The target is an AcrR family transcriptional regulator from Persicobacter.

Target sequence: MLMDKQAANKKKIQDTAKHLFLTQGYTKVTMDDIALNLGMSKKTLYKHFKGKYELLAVIIEDFKSRMGDGVNKILNNADLEYPVKLKQMLKFIAVELSDISPILIEDLQRNVPDLWEEINNYKKEAAFNRFSRLIDEGVKNGHVSPNINQPLVVALYASGISNLINADFYSSMPEEMVQQIPSSPSEIFDHMINIIYEGILTEETKKSFHVV

Starting minibinder sequence: SEFSEAEQIFLELAFEFLIFFFIFGFGDGSSSSSSNRDDFRDYQRLLRALRTVEDDIDEAIRMLEDFLRTTPNNPQSRFLAFLLLFILRRVRR

Structure prediction before any mutation:
């Protein structure tokens, strides 16, 4: 089946705009720059997109869609064992994030803070919704306690790791206690993870769970 | 070689924390001023390790261990590295 010419034009516009935003930032790139880069009239460009804000919004929605579809495609592949799925999901995420541009991020933060906040809100909502789904599924299946405060689990993770690997954190503790804390950051992290996850898993699930 | 259902839930939660901290850690602004470039370089090193996982998980683990040895002062990027190591060491089994 041949691709519609209108869909092909939209794709070319999005790809060119994405490239220009990532290399030059959002504020500096104009609709004229995009049209010139494509060899397309401004009239034709505006038939597809009202302006660069809409274009960026579509590019971000496309990124979110590709991220979700790619992860789901890997998870739904019945031919892969779960450790292989995790490896492939990690590589997929790394490839999708590899083009993140400090030029674009700094420009949005400094010069378009309302757009940056909208992007951050979309990112926060997507992450929280996926986490909530996994917790809900764990509760339904009897693996996760139904009394878990999901936002607090996230906050505890962030706070604990940030402090526990910081040597200054221990300076206020009795020396006898500090001596009992592993010196390896990796071992500290493993212990912290076990403490947190033991608190969220049901007793039946803990019997079958093996961190190491 | 297979993970129990409980281990899969555990690893999926760790994976969601990884994604959460990539999303929230990049461009956070808590280190303010000129630190975005330093944060960006740290995240790019972590992403390079992730790209290596499928081809050579042992090398990816070594890259993360080297990152932690050489990047002592960025709590979020260090947290991401520890979370990645946690996942990769279980996946390697």
């Amino acid at each position: 089946m041949l691709m519609d010419k209108q869909a092909a034009n939209k794709k070319k516009i999005q790809d060119t705009a994405k490239h220009l935003f990532l290399t030059q930032g959002y504020t500096k790139v104009t609709m004229d720059d995009i049209a010139l880069n494509l060899g397309m009239s401004k009239k034709t460009l505006y038939k597809h997109f009202k302006g660069k804000y809409e274009l960026l919004a579509v590019i971000i929605e496309d990124f979110k869609s590709r991220m979700g579809d790619g992860v789901n495609k890997i998870l739904n592949n019945a031919d892969l064992e779960y450790p292989v799925k995790l490896k492939q999901m990690l590589k997929f995420i790394a490839v999708e994030l590899s083009d993140i541009s400090p030029i674009l991020i700094e420009d949005l933060q400094r010069n378009v803070p309302d757009l940056w906040e909208e992007i951050n809100n979309y990112k926060k909502e997507a992450a929280f919704n996926r986490f909530s789904r996994l917790i809900d599924e764990g509760v339904k299946n009897g693996h996760v306690s139904p009394n878990i405060n999901q936002p607090l689990v996230v906050a505890l993770y962030a706070s604990g790791i940030s402090n526990l690997i910081n040597a200054d954190f221990y300076s206020s503790m009795p020396e006898e206690m500090v001596q009992q804390i592993p010196s390896s950051p990796s071992e500290i992290f493993d212990h912290m993870i076990n403490i947190i996850y033991e608190g969220i898993l049901t007793e039946e699930t803990k019997k079958s769970f093996h961190v190491v | 070689s297979e993970f129990s259902e409980a281990e899969q839930i555990f690893l999926e939660l760790a994976f969601e924390f990884l994604i959460f901290f990539f999303i929230f850690g990049f461009g956070d602004g808590s280190s303010s001023s000129s630190s975005n470039r330093d944060d960006f370089r740290d995240y790019q090193r972590l992403l390079r390790a992730l790209r290596t996982v499928e081809d050579d998980i042992d090398e990816a683990i070594r890259m993360l261990e080297d990152f932690l040895r050489t990047t002592p002062n960025n709590p979020q990027s260090r947290f991401l590295a520890f979370l990645l190591l946690f996942i990769l060491r279980r996946v390697r089994r």

All structures and effects on binding described here are computed predictions, not measurements.

The first mutant, I9F+L50M, strengthens the modelled interaction. Binder I9 rests against target H143, whereas the larger F9 also reaches L134, G138, V144 and L201. In the binder's second helix, M50 keeps the leucine's contacts with target L90 and A94 and adds I93. Both mutations plausibly bury more nonpolar surface, and the pair becomes the baseline.

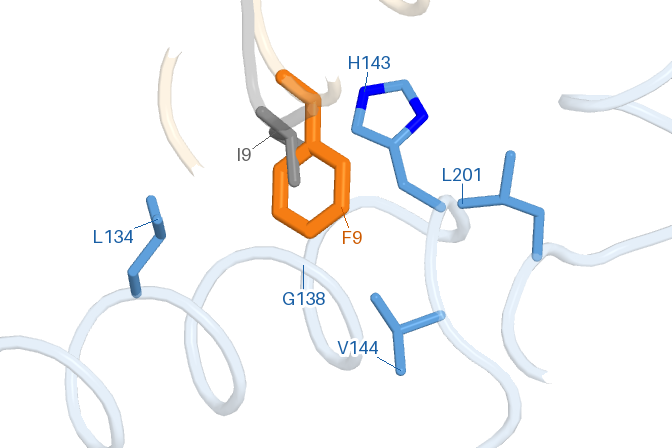
I9F, with the old side chain in gray, the new one in orange, and target L134, G138, H143, V144 and L201 in blue. Dashes in these pictures mark polar contacts in a single prediction; a bond that most other predictions lack is treated as absent in the text.

With E12M+F26M, the modelled interaction becomes much stronger. Binder E12 places a carboxylate against target Y82 and L134; M12 lies against L75 and L134, leucines that should prefer an uncharged neighbor. M26 still meets target I100, though the backbone hydrogen bond to K123 disappears. Removing the charge is an attractive explanation, but neither mutation is tested alone. Both are carried forward.

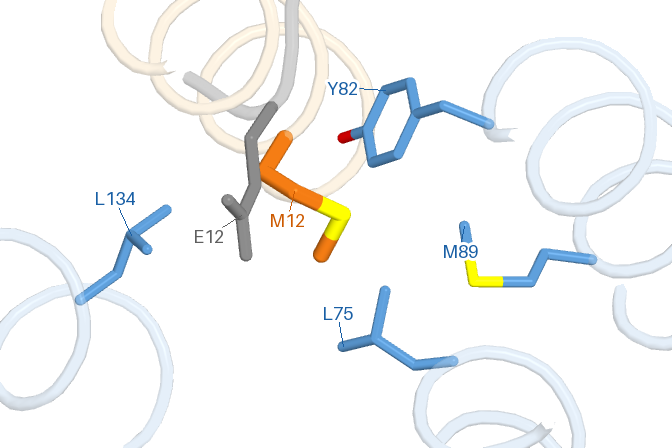
E12M beside target L75, Y82, M89 and L134.

E7Q+R51Q leaves the modelled interaction essentially unchanged. Binder residue 7 moves from target F209 to V212. Q51 reproduces the arginine's contacts with target A94 and V95 and its hydrogen bond to S98, suggesting that the positive charge is dispensable. The baseline stays.

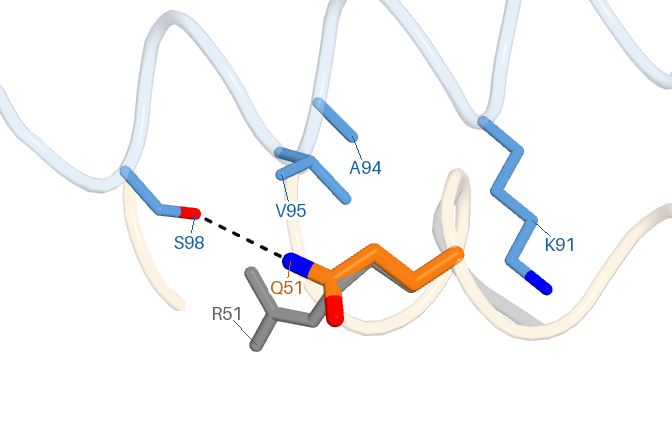
R51Q with target K91, A94, V95 and S98.

F21I+R93K makes no appreciable difference to the modelled interaction and is not kept. Isoleucine touches target A158 just as phenylalanine does, so this contact seems not to need a ring. The binder's last residue has no lasting partner as either arginine or lysine.

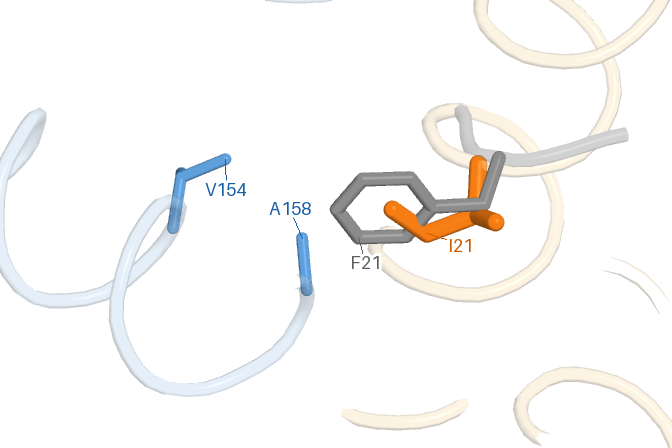
F21I near target V154 and A158.

The modelled interaction weakens with E5Q+F15P. Binder F15 spans target V71, M89, L90 and I93, of which P15 retains only M89. Proline also lacks the backbone NH that a helix needs, which may help explain why the binder shifts position. Q5 moves from target H143 to Y197, and binder F9 leaves G138, H143 and V144. The mutant is discarded.

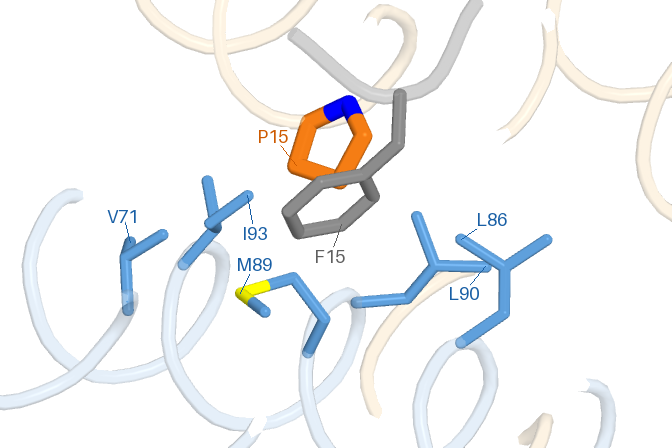
F15P among target V71, L86, M89, L90 and I93.

F9L+L11F+F79A+L88I gives a much weaker modelled interaction and is dropped. Binder L9 only grazes the pocket that phenylalanine fills. F11 keeps target Y82 but loses L86, and A79 keeps I161 but no longer reaches I165 or F189. Residue 88 stays at the margin of target L90. With several nonpolar contacts eroded together, no single mutation can be blamed.

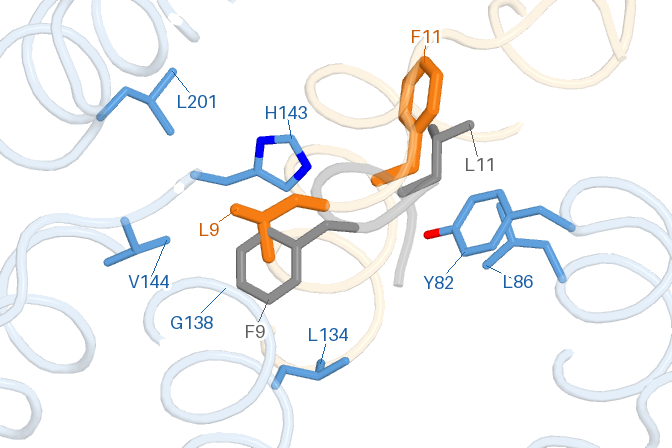
F9L and L11F with target Y82, L86, L134, G138, H143, V144 and L201.

For F79L+R93Y, the modelled interaction is weaker. Binder L79 preserves contact with target I161 and I165 but gives up F189, while Y93 merely brushes K87. The lost contact between aromatic rings is the likelier cause, and the baseline is retained.

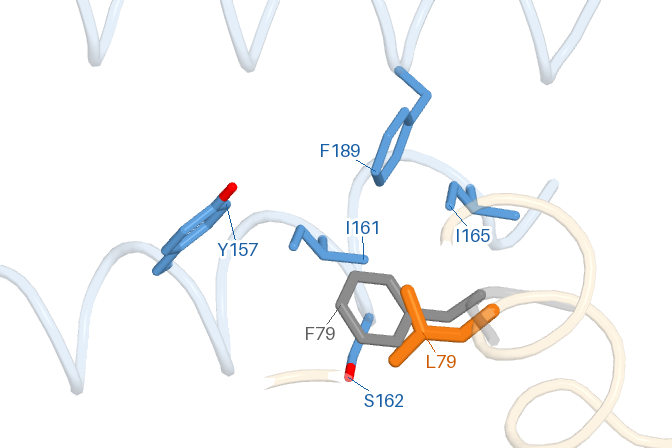
F79L with target Y157, I161, S162, I165 and F189.

M50L+V91I weakens the modelled interaction. Restoring leucine at binder position 50 removes the contact with target I93, whereas I91 meets the same P83, L86 and K87 as valine. This suggests that methionine's longer reach matters, although a cost from the bulkier I91 cannot be excluded. Neither mutation is kept.

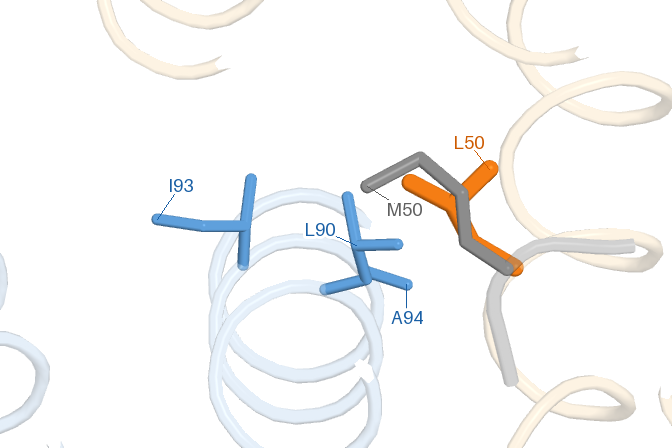
M50L against target L90, I93 and A94.

Under Q8E+F17Y+F79Y+F82R, the modelled interaction weakens sharply. Binder E8 keeps the glutamine's contacts with target Y82, while Y17 stays on Y157 and exchanges F131 and V154 for I161. Y79 and R82 both lose steady contact, giving up the phenylalanines' hold on target I165, F189 and their neighbors. Adding polar groups together along this largely nonpolar face probably disrupts it. The baseline stands.

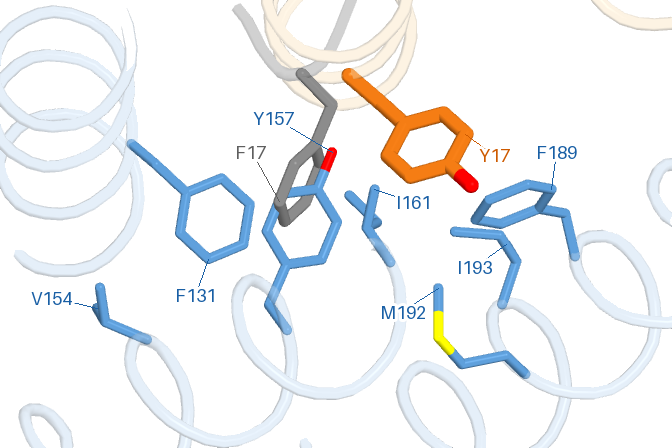
F17Y amid target F131, V154, Y157, I161, F189, M192 and I193.

F10I+F17M has little effect on the modelled interaction. Binder I10 still lies against target Y197, L201 and F209, without the backbone hydrogen bond to Y197. M17 keeps Y157 and trades F131 and V154 for I193. Aliphatic side chains appear adequate at both sites, but the pair is not adopted.

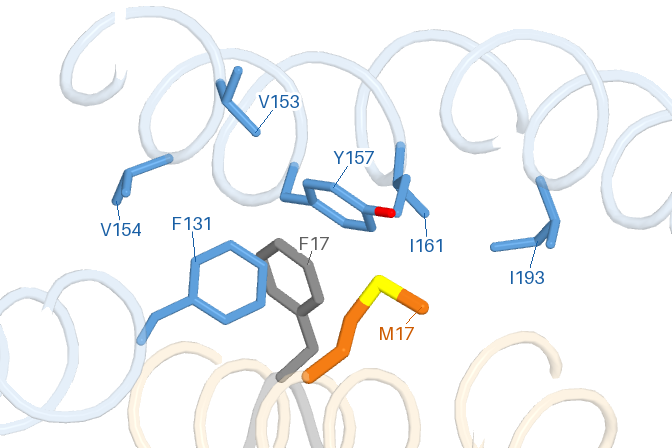
F17M with target F131, V153, V154, Y157, I161 and I193.

Q8D+L11F produces a far weaker modelled interaction and is set aside. Binder D8 remains beside target Y82 but loses the backbone hydrogen bond, and F11 forfeits the leucine's contacts with both Y82 and L86. Both mutants containing L11F lose its L86 contact, hinting that a ring fits poorly here; aspartate's low helix propensity may add to the cost.

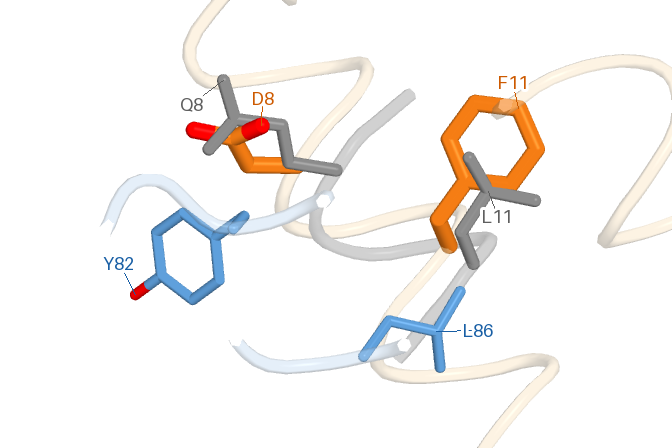
Q8D and L11F next to target Y82 and L86.

The modelled interaction holds steady with F21K+F24Y. Binder K21 replaces a nonpolar contact with target A158 by a hydrogen bond to its backbone. Y24 stays against target K124 and releases A127. These positions seem to tolerate polar groups, and the baseline is unchanged.

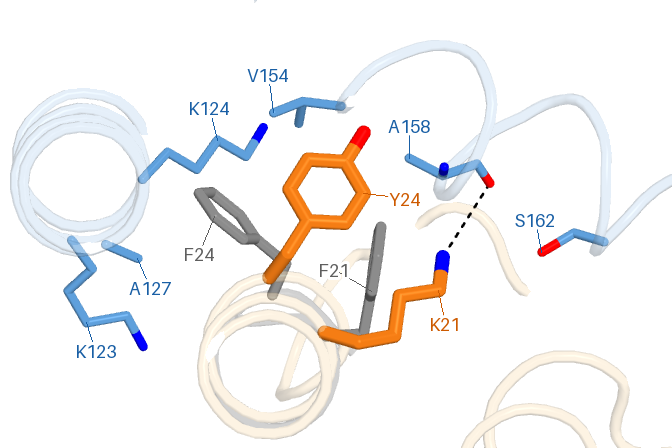
F21K and F24Y with target K123, K124, A127, V154, A158 and S162.

A14V+F17M+P75N+L83A makes the modelled interaction stronger. Binder M17 leaves target F131 and V154, lies against Y157, I161 and F189, and forms a backbone hydrogen bond with Y157. V14 skims target F189 and I193 instead of Y197, the smaller A83 still touches F189, and N75 loses the proline's faint contacts with S162 and N166. Since F17M brings no gain alongside F10I, the benefit may come from joint repacking around F189. All four mutations enter the baseline.

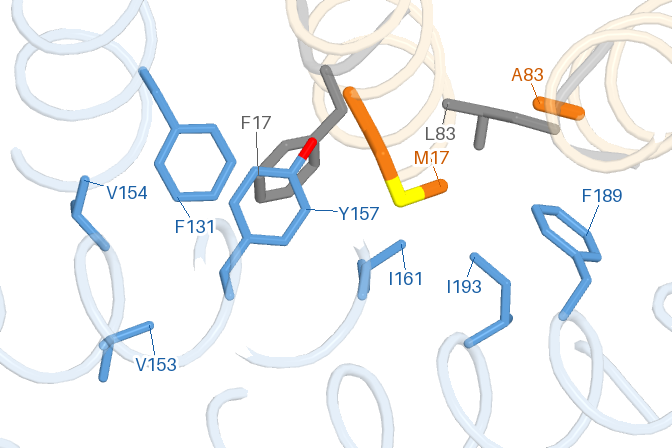
F17M and L83A with target F131, V153, V154, Y157, I161, F189 and I193.

With M26Q+G27E, the modelled interaction gets weaker. Binder Q26 abandons target I100 for a hydrogen bond to K123, and E27 forms a salt bridge with K124 where glycine only skirted W116. Elsewhere, binder F15 loses target I93 and binder N36 loses its hydrogen bond to Q109. The new polar pairs, which must compete with water, apparently fail to repay these losses. The mutant is dropped.

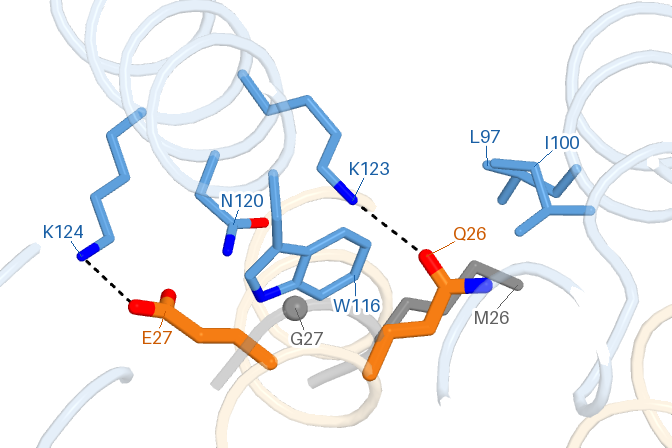
M26Q and G27E near target L97, I100, W116, N120, K123 and K124.

S30P+F82R neither strengthens nor weakens the modelled interaction noticeably, and is not kept. Binder residue 30 sits in a loop with no lasting target contact. R82 loses target P185 but keeps S186 and F189 and forms a salt bridge with D190. Arginine can thus be accommodated here, at least in this baseline, where F79 is intact.

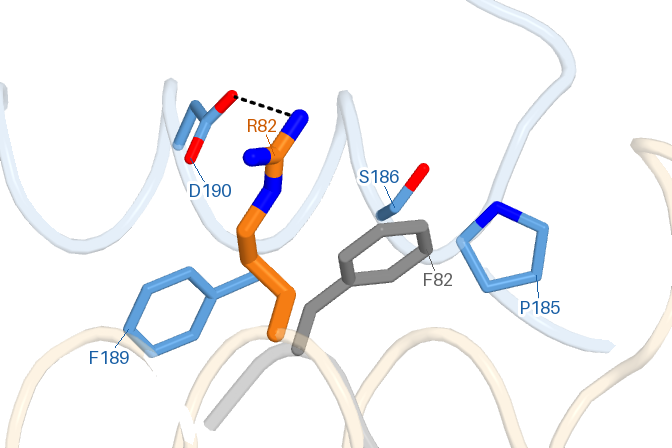
F82R with target P185, S186, F189 and D190.

The modelled interaction is far weaker for F79L+F86R. Binder L79 keeps target F189 this time but loses I165. R86 also keeps F189 and gains a salt bridge to D190, yet gives up I193 and V211. That charge pair seems a poor exchange for nonpolar coverage, though the two mutations' shares are unresolved. The baseline remains.

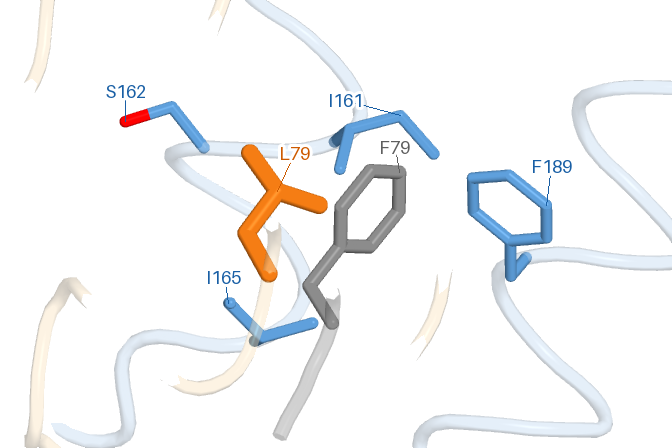
F79L beside target I161, S162, I165 and F189.

Q8E+F40Y leaves the modelled interaction about where it was and is not adopted. Binder E8 again preserves the contact and backbone hydrogen bond with target Y82. Y40 keeps target P102 but loses I100 and S101; the contacts do not explain why this costs so little.

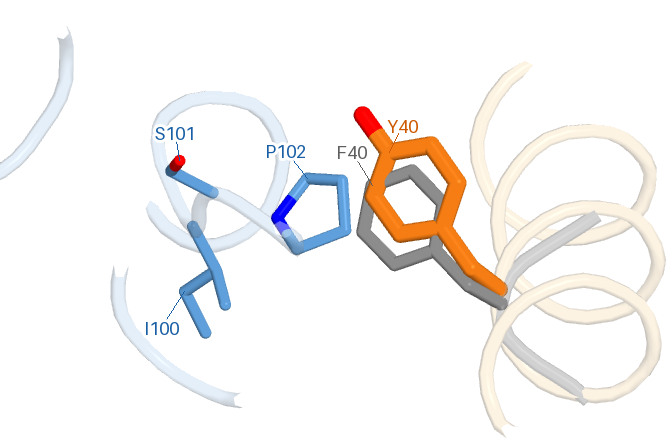
F40Y with target I100, S101 and P102.

The best design overall carries I9F+E12M+A14V+F17M+F26M+L50M+P75N+L83A. Its interface is predicted with confidence, and its modelled interaction is much stronger than that of the starting design.

Final sequence: SEFSEAEQFFLMLVFEMLIFFFIFGMGDGSSSSSSNRDDFRDYQRLLRAMRTVEDDIDEAIRMLEDFLRTTPNNNQSRFLAFALLFILRRVRR

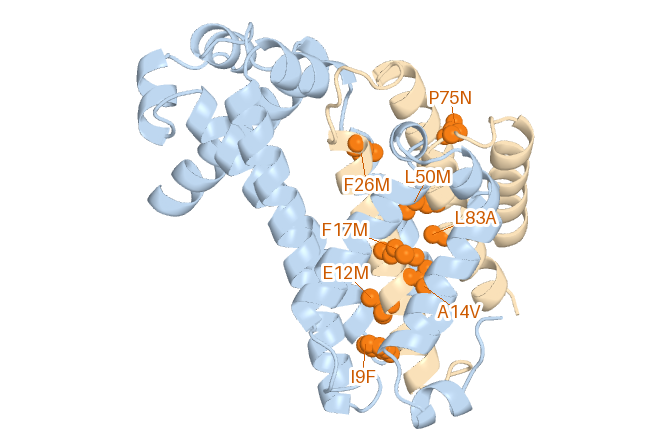
The final complex, with the target in pale blue, the binder in pale orange, and side chains that differ from the start as orange spheres.

The predictions favor broad nonpolar coverage of this target, with the caveat that every mutation was tested in combination. On the binder's first helix, they favor phenylalanine at 9 for the pocket around target L134 and V144, leucine at 11 against L86, methionine at 12 beside L75 and L134, and phenylalanine at 15 across V71, M89, L90 and I93. Flexible methionines also suit binder position 17 near target Y157, 26 near I100 and 50 near I93. On the last helix, phenylalanines at 79 and 86 cover target I165, F189 and I193, with alanine sufficient at 83.

Binder positions 7, 21, 24 and 51 tolerate polar side chains, 8 accepts glutamine or glutamate, and 82 can take arginine when it pairs with target D190. The predictions argue against proline at 15, phenylalanine at 11, replacing F79, and giving up several nonpolar contacts for a new hydrogen bond or salt bridge.